A phenylalanine set among helical glutamates marked the binding site on DsrC, a sulfur transfer protein from Lauvirus lau218. The binder was an antibody Fv. All structures and binding effects here were computed by a model, and none is an experimental finding.

Target sequence: MGLDRTGNGYLIDPTIWSEEVMHEMAKEDELKLTDSMVTQITKAREYFEENSSVPPIRTFAKYVGIDKGKLFKEWLTGPMKPITKYGGMPQPTGCV

Starting Fv: VH: EVQLVESGGGLVQPGGSLRLSCAASGFSIRYHMMSWVRQAPGKGLEWVSVIGLSGSTYYADSVKGRFTISRHNSKNTLYLQMNSLRAEDTAVYYCARNFFAFRVWGQGTTVTVSS VL: DIVMTQSPSFLSASVGDRVTITCRASQGLRDYFFAWYQQKPGKAPKLLIYAASLLKSGVPSRFSGSGSGTEFTLTISSLQPEDFATYYCQQSDKLTQLTFGQGTKLEIK

Predicted complex (target, then binder):
């Protein structure tokens, strides 16, 4: 299934998101999501539904009860970009 | 194939109760916010209730205290328990999957509250 | 609650016309949390536009959305016979308290 994604890999239409789409996005990026990663993505979506924003890494680590260093080791990068991307949340706008 | 199918609508007297069901297929409801939206005859859309990922529930003021949204994850089914029904609750009731917008809707089930 | 007011409530137009429907919110909204829906008689609504201006996949390019803050516009650039429907705006700026506009019924002559 070919997904329409931005150059940075975010869904162009995030309203199509589902658990199947999540796994397909990861597969296109040559990553198999672990159960821990799926739980983290789900928790980030939970946070987003209550706060209308993606949490910063420090807040997220506390929210999920997972050490920040362990999150970084698991994702091999800063974890919030892939979590946001695979969770169908909007790409953060950081330019001010 | 993503699909939502509502059932359980019918004719009921004021003060009565009904339980609506919404069977989901093609996705697992435990990963999504799920809502009920209703439409009275000839009227516009009215959001009724939502259940979030944490199991937290929220209601429109017009139904608060009378309606209860719930889900059963292993049955992949959303429910709306409607108590103390009033004539103004007469509507088509849709279930819908939401996060930013309602992309997936059922066909609706009709509730008629009449003496 | 955020009140969503559409204008006009009723509109009659000819095939080929440019049609504009406006939605006003009682307080400012973040654009990402604003959507437009189309509903044909006897059918469930369907999503046209999300995030104020982004077309849902498969929606014809004659549909467009614009606006921000408190005023949003749906435009149909060249009306087709299949566009006979009622149109709703909707806000989800608070994801747990959603509201719709009252609807705009579009008739095609």
């Amino acid at each position: 299934m070919g997904l329409d994604r931005t150059g940075n890999g975010y869904l162009i239409d995030p309203t199509i998101w589902s658990e199947e789409v999540m796994h397909e996005m990861a597969k296109e990026d040559e990553l198999k999501l672990t159960d821990s990663m799926v739980t983290q993505i789900t928790k980030a979506r939970e946070y987003f539904e209550e706060n209308s924003s993606v949490p910063p890494i420090r807040t997220f680590a506390k929210y999920v009860g997972i050490d920040k260093g362990k999150l970084f080791k698991e994702w091999l990068t800063g974890p919030m970009k892939p979590i946001t991307k695979y969770g169908g949340m909007p790409q953060p706008t950081g330019c001010v | 194939e993503v699909q939502l199918v509502e059932s359980g609508g019918g004719l009921v007297q004021p003060g009565g109760s009904l339980r609506l069901s919404c069977a989901a297929s093609g996705f697992s409801i435990r990963y999504h916010m799920m809502s009920w939206v209703r439409q009275a005859p000839g009227k516009g859309l009215e959001w009724v209730s939502v259940i979030g990922l944490s199991g937290s529930t929220y209601y429109a003021d017009s139904v608060k205290g009378r309606f209860t949204i719930s889900r059963h994850n292993s049955k992949n089914t959303l429910y709306l328990q409607m108590n103390s029904l009033r004539a103004e609750d007469t509507a088509v009731y849709y279930c819908a999957r939401n996060f930013f917008a309602f992309r997936v809707w059922g066909q609706g089930t009709t509730v008629t509250v009449s003496s | 609650d955020i009140v969503m007011t559409q204008s006009p409530s009723f509109l009659s137009a000819s095939v080929g016309d440019r049609v504009t429907i406006t939605c006003r919110a009682s307080q400012g909204l973040r654009d990402y949390f604003f959507a437009w829906y189309q509903q044909k008689p006897g059918k469930a609504p369907k999503l046209l536009i999300y995030a104020a201006s982004l077309l849902k996949s498969g929606v014809p390019s004659r549909f467009s959305g614009s606006g921000s803050g408190t005023e949003f516009t749906l435009t149909i650039s060249s009306l087709q016979p299949e566009d006979f429907a009622t149109y709703y705006c909707q806000q989800s700026d608070k994801l747990t308290q959603l509201t719709f506009g009252q609807g705009t019924k579009l008739e095609i002559k």

Numbering ran sequentially along each chain. Binder residues are marked heavy-chain or light-chain, and unmarked residues are the target's. Each trial was made on, and compared with, the best design so far, called the template.

## Trial 1

Heavy-chain Y31->L/G52->R/R103->S, spanning the three heavy-chain CDRs, outperformed the starting design in silico and became the template. The leucine kept the tyrosine's contact with E19 but left W17. Where glycine had grazed E49, arginine lay against it and hydrogen-bonded to its backbone. The serine stayed at T15 but surrendered the salt bridge to D13, which light-chain K56 took over. Heavy-chain R97 also gained a bond to the T15 backbone. No single replacement could be credited.

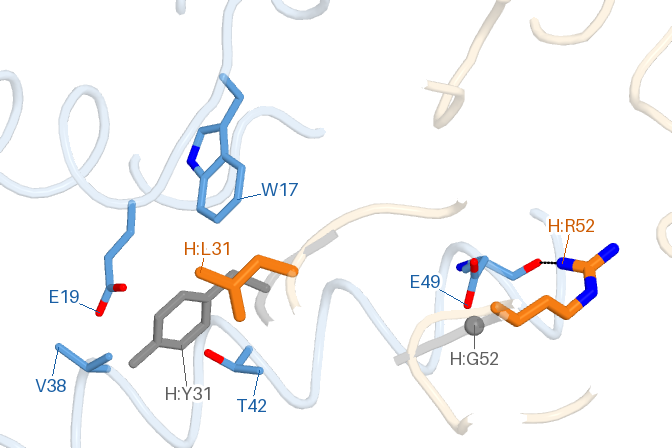
Heavy-chain Y31->L/G52->R near target W17, E19 and E49, with old side chains gray, new ones orange and target residues blue. These views use one predicted model apiece and draw its polar contacts as dashes; the discussion ignores those that don't recur across predictions.

## Trial 2

Light-chain K56->N, in CDR-L2, was predicted to be very harmful. Asparagine preserved the hydrogen bond to T15 but, being neutral, could not form the salt bridge to D13. That charge pair was probably what made lysine valuable.

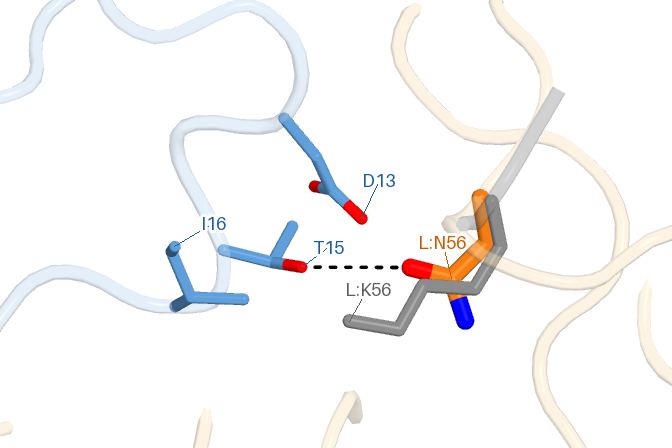
Light-chain K56->N with target D13, T15 and I16.

## Trial 3

Heavy-chain L31->N/R97->S with light-chain K56->L was inferior by the score. The asparagine gained hydrogen bonds to E19 and R45, but the serine, in CDR-H3, lost the bond to the T15 backbone. The leucine merely rested on T15, leaving D13 without its lysine, a likely contributor given trial 2.

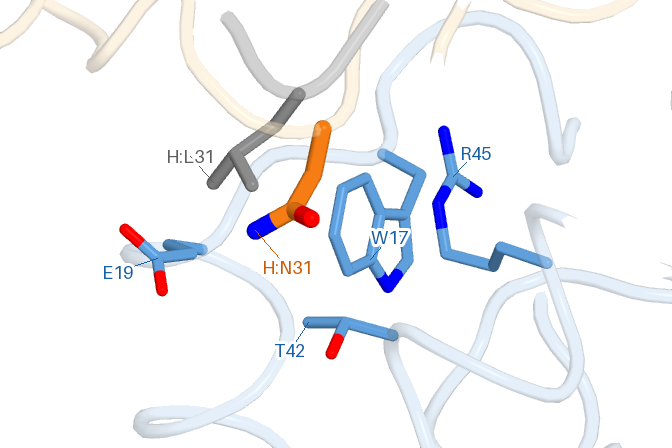
Heavy-chain L31->N with target W17, E19, T42 and R45.

## Trial 4

Heavy-chain S54->L with light-chain R30->E/F33->L/Y50->F underperformed in silico. In CDR-H2, leucine traded a hydrogen bond to E50 for contact with E46. In CDR-L1, glutamate lost arginine's hydrogen bonds to S52, and the smaller leucine fell away from F48. The framework phenylalanine dropped a bond to the I12 backbone. The cost could not be divided among these changes.

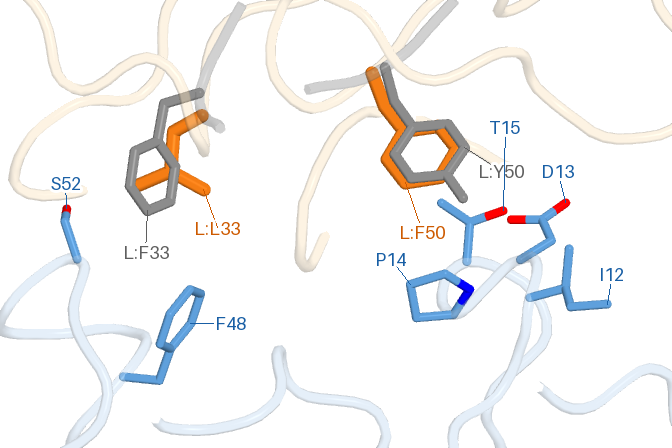
Light-chain F33->L/Y50->F with target I12 to T15, F48 and S52.

## Trial 5

Heavy-chain F100->M, in CDR-H3, was predicted to be harmless but no improvement, so the template stood. Methionine gave up P14 while still covering F48 and P90, suggesting that a flexible nonpolar chain could substitute for the ring.

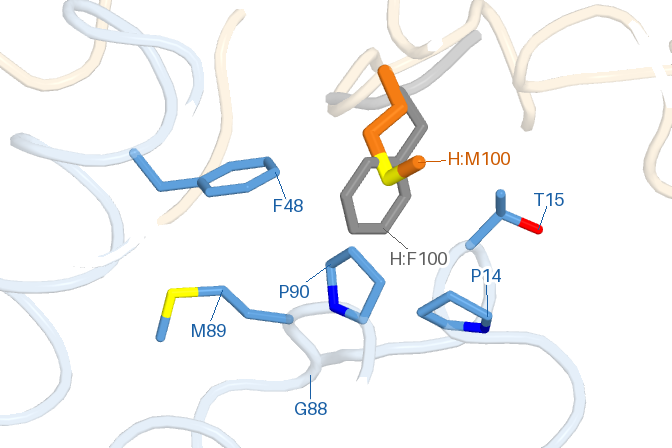
Heavy-chain F100->M with target P14, F48 and P90.

## Trial 6

Light-chain L95->Y, in CDR-L3, tied with the template by the score. Leucine had leaned on E50, whereas tyrosine only skimmed E49 and E50. This contact seemed to contribute little.

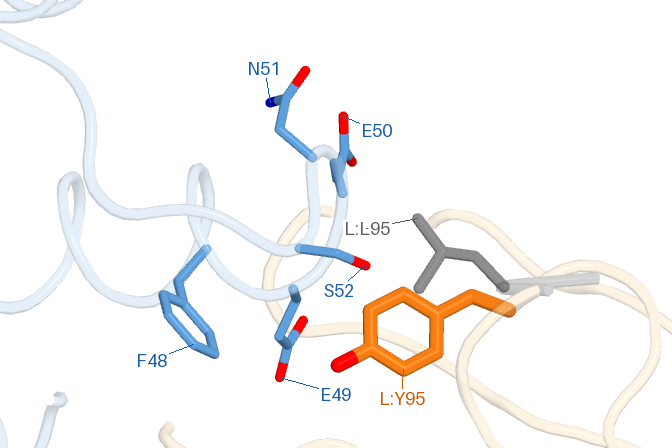
Light-chain L95->Y with target F48 to S52.

## Trial 7

Light-chain F33->Y made no appreciable difference in silico. The added hydroxyl reached the backbone of F48, E49 and S52, but the ring no longer nestled against F48. Heavy-chain L53 and S54 also lost hydrogen bonds, so gains and losses may have cancelled.

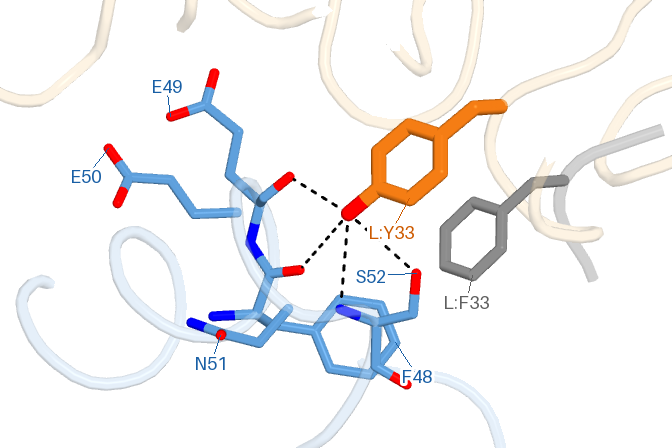
Light-chain F33->Y with target F48, E49 and S52.

## Trial 8

Heavy-chain F27->Y/S54->N/R97->V/F99->L was level with the template by the score. The tyrosine, in CDR-H1, gained a hydrogen bond to the W17 backbone. The asparagine lost the bond to E50, the valine lost T15, and the leucine withdrew from F48 and M89. New salt bridges, from heavy-chain R30 to E19 and heavy-chain R52 to E49, possibly compensated.

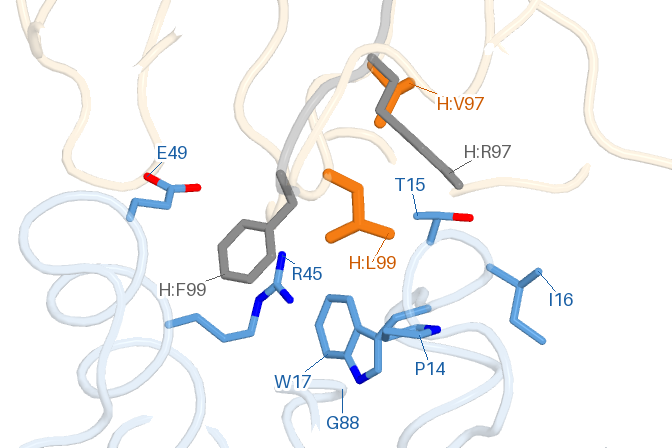
Heavy-chain R97->V/F99->L with target P14, T15, W17 and R45.

## Trial 9

Heavy-chain S54->H was predicted to be neutral. Histidine abandoned serine's hydrogen bond to E50 and settled against K43. That bond appeared dispensable, although new salt bridges elsewhere may have masked its loss.

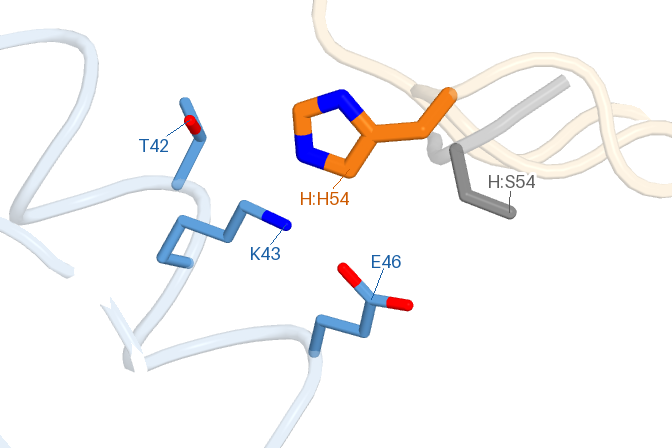
Heavy-chain S54->H with target T42, K43 and E46, the old binder laid onto the new pose.

## Trial 10

Heavy-chain L31->K, in CDR-H1, performed on a par with the template in silico. Leucine had simply rested on E19. Lysine formed a salt bridge with it, touched W17 and hydrogen-bonded to T42. The richer contacts brought no predicted benefit, perhaps because the charged groups had to shed water to pair.

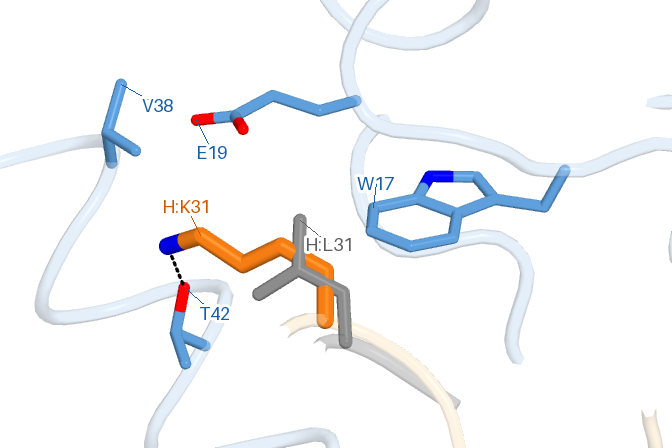
Heavy-chain L31->K with target W17, E19 and T42.

## Trial 11

Heavy-chain L53->M, in CDR-H2, was superior by the score and was carried forward. Leucine had lain against R45 and E49. Methionine stretched along T42, E46 and E49 and kept the backbone hydrogen bond to E49. Its longer, unbranched chain plausibly fitted this helix face better.

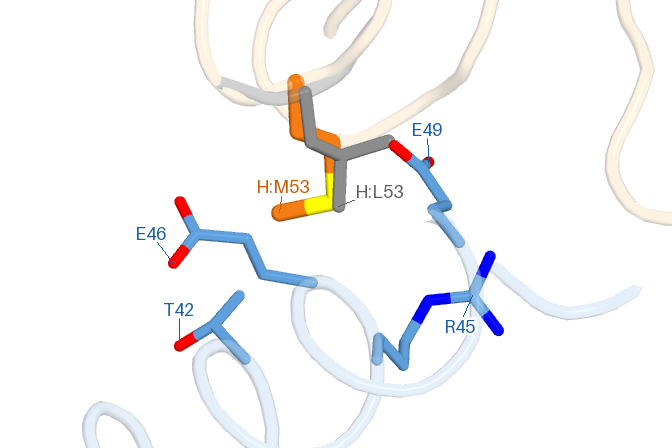
Heavy-chain L53->M with target T42, R45, E46 and E49.

## Trial 12

Heavy-chain M33->R/M53->I with light-chain Y32->R/K56->A underperformed badly in silico. Heavy-chain R33 gained a salt bridge to E49, the isoleucine exchanged T42 for R45, and light-chain R32 stayed on P90 as tyrosine had. Alanine lost the lysine's links to both D13 and T15, making it the likeliest cause in light of trial 2.

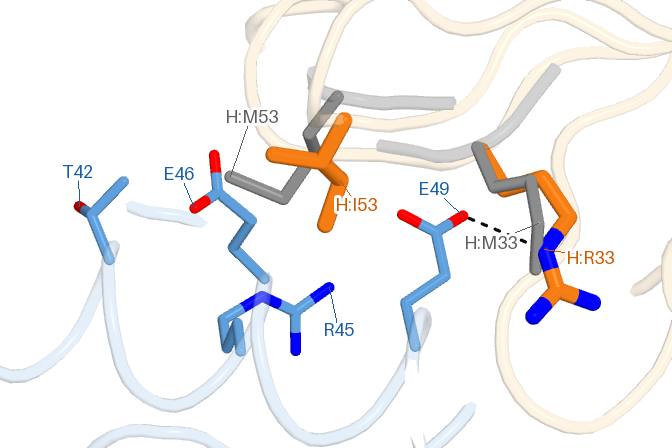
Heavy-chain M33->R/M53->I with target T42, R45, E46 and E49.

## Trial 13

Light-chain S57->P, in CDR-L2, was predicted to be harmless, with no gain. Proline, which has no hydroxyl or backbone NH, lost serine's hydrogen bonds to D13 but still touched it. Those bonds seemed secondary to the neighboring salt bridge.

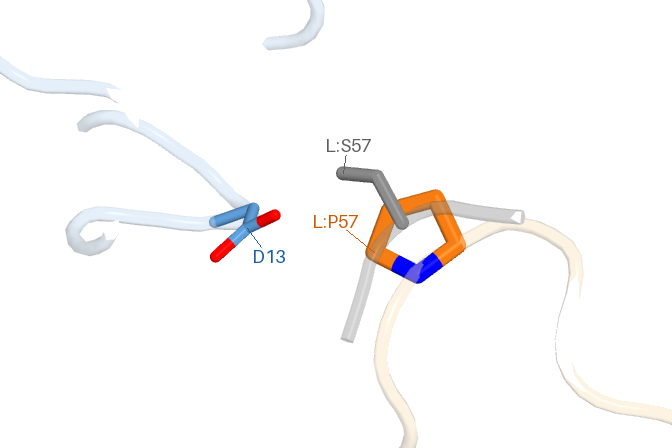
Light-chain S57->P with target D13.

## Trial 14

Heavy-chain F99->L, this time alone, matched the template by the score. Leucine held on to F48 and E49 while releasing R45 and M89. As in trial 8, a smaller nonpolar side chain appeared sufficient in this part of CDR-H3.

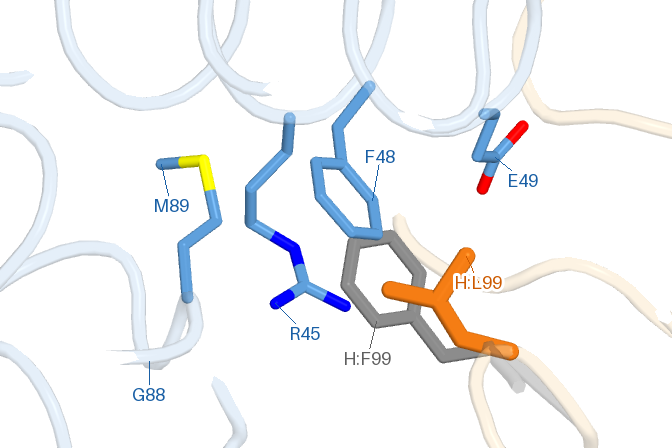
Heavy-chain F99->L with target R45, F48, E49 and M89.

## Trial 15

Light-chain Y50->F, separated from its companions of trial 4, was predicted to be helpful and entered the template. The framework ring still covered D13, P14 and T15, and only the hydrogen bond to the I12 backbone disappeared. The contacts did not explain the gain, though the hydroxyl may have been costly to bury.

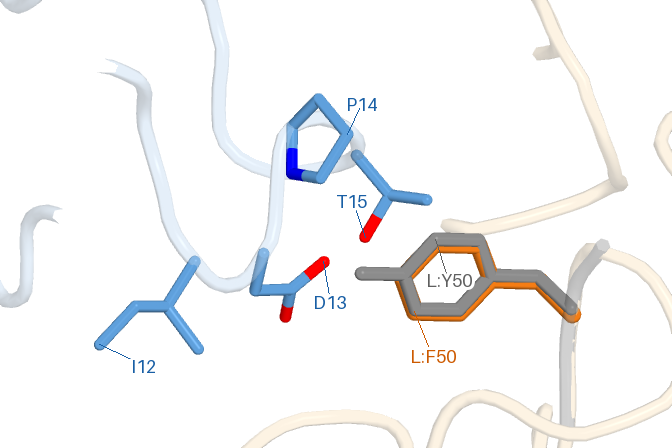
Light-chain Y50->F with target I12 to T15.

## Trial 16

Heavy-chain L31->H/R52->S/S103->K with light-chain F50->V was far inferior by the score. Histidine hydrogen-bonded to E19 but left T42, serine reduced a salt bridge with E50 to a hydrogen bond, and lysine lost the bond to the T15 backbone. Valine was too small to cover D13 to T15. The missing ring and charge pair were plausible causes, but neither was isolated.

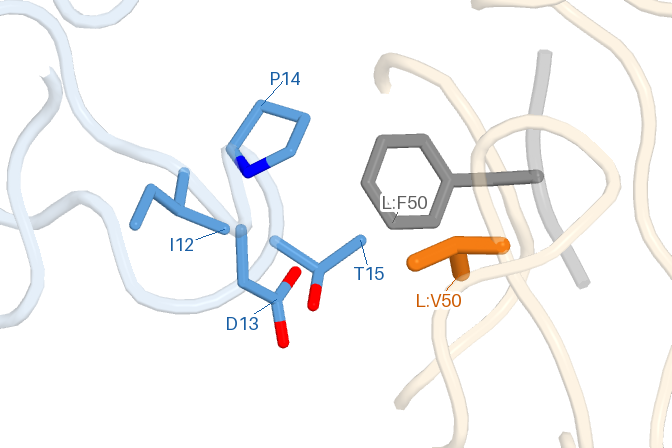
Light-chain F50->V with target I12 to T15.

## Trial 17

Heavy-chain R97->F underperformed the template in silico. Phenylalanine could not donate arginine's hydrogen bond to the T15 backbone and found no lasting contact of its own. That bond probably helped, though trial 8 showed that its loss could be tolerated alongside other replacements.

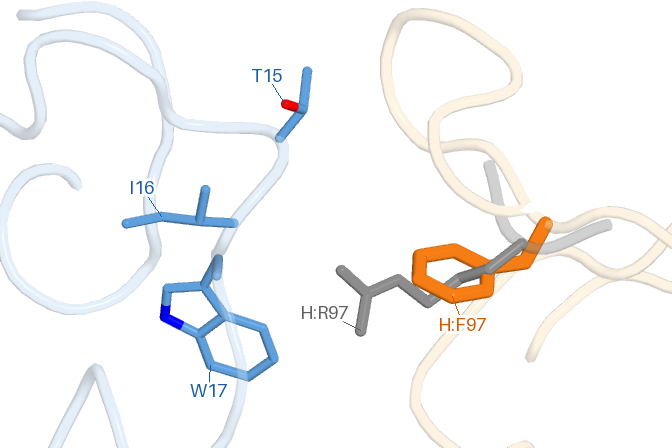
Heavy-chain R97->F with target T15, I16 and W17.

## Trial 18

Heavy-chain S28->T/H32->F/M33->R/S54->K outperformed the template in silico and was kept. In CDR-H1, threonine gained a hydrogen bond to E19, phenylalanine took histidine's place against W17, and arginine added a salt bridge to E49. In CDR-H2, lysine stayed against E46 but lost serine's bond to E50. Extra positive charge likely suited this acidic helix, but the credit belonged to the group, and the same arginine had also appeared in trial 12.

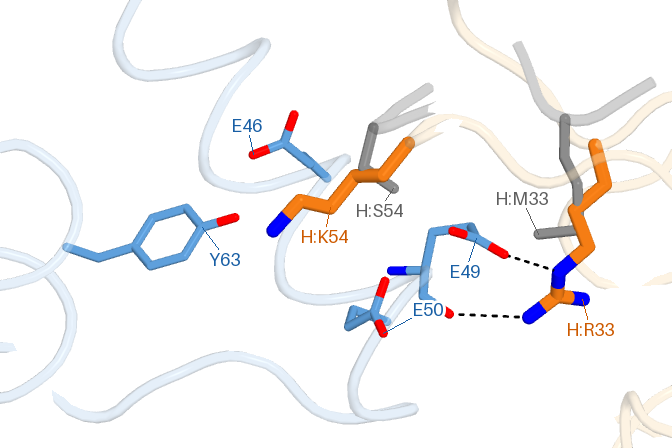
Heavy-chain M33->R/S54->K with target E46, E49 and E50.

## What the predictions favored

The design from trial 18 was the best overall. It combined the replacements of trials 1, 11, 15 and 18, was far superior to the start by the score, and had a confidently predicted interface.

Final Fv: VH: EVQLVESGGGLVQPGGSLRLSCAASGFTIRLFRMSWVRQAPGKGLEWVSVIRMKGSTYYADSVKGRFTISRHNSKNTLYLQMNSLRAEDTAVYYCARNFFAFSVWGQGTTVTVSS VL: DIVMTQSPSFLSASVGDRVTITCRASQGLRDYFFAWYQQKPGKAPKLLIFAASLLKSGVPSRFSGSGSGTEFTLTISSLQPEDFATYYCQQSDKLTQLTFGQGTKLEIK

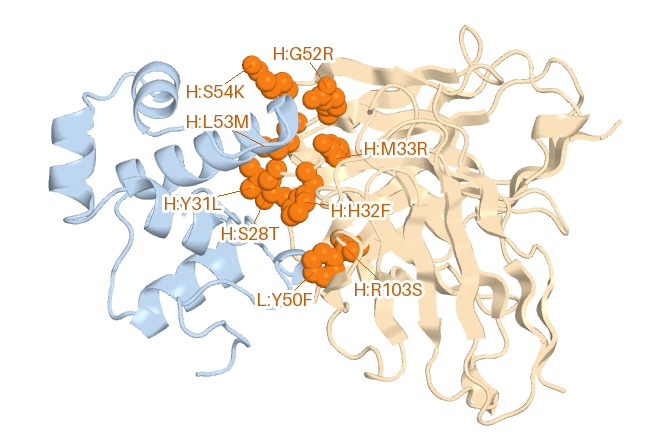
The final complex, with the target pale blue, the binder pale orange and side chains that differ from the start as orange spheres.

The predictions favored positive side chains facing the target's acids. The clearest case was light-chain K56 at D13. Heavy-chain R30, R33 and R52 paired with E46, E49 and E50 in the final model, though their separate contributions were untested. Heavy-chain R97 supplied a useful donor to the T15 backbone.

Between these charges, the predictions favored nonpolar cover: phenylalanine at light-chain position 50 over D13 to T15, and methionine at heavy-chain position 53 along the helix. Heavy-chain F99 and F100 and light-chain F33 surrounded F48, and the heavy-chain pair tolerated leucine and methionine, respectively.

Above all, the predictions argued against leaving D13 without its lysine, and also against phenylalanine at heavy-chain position 97. Shrinking the light-chain rings at positions 33 and 50, or making light-chain position 30 acidic, looked unfavorable but was tried only in combinations. Additional polar contacts at heavy-chain position 31 or light-chain position 33 brought no predicted gain.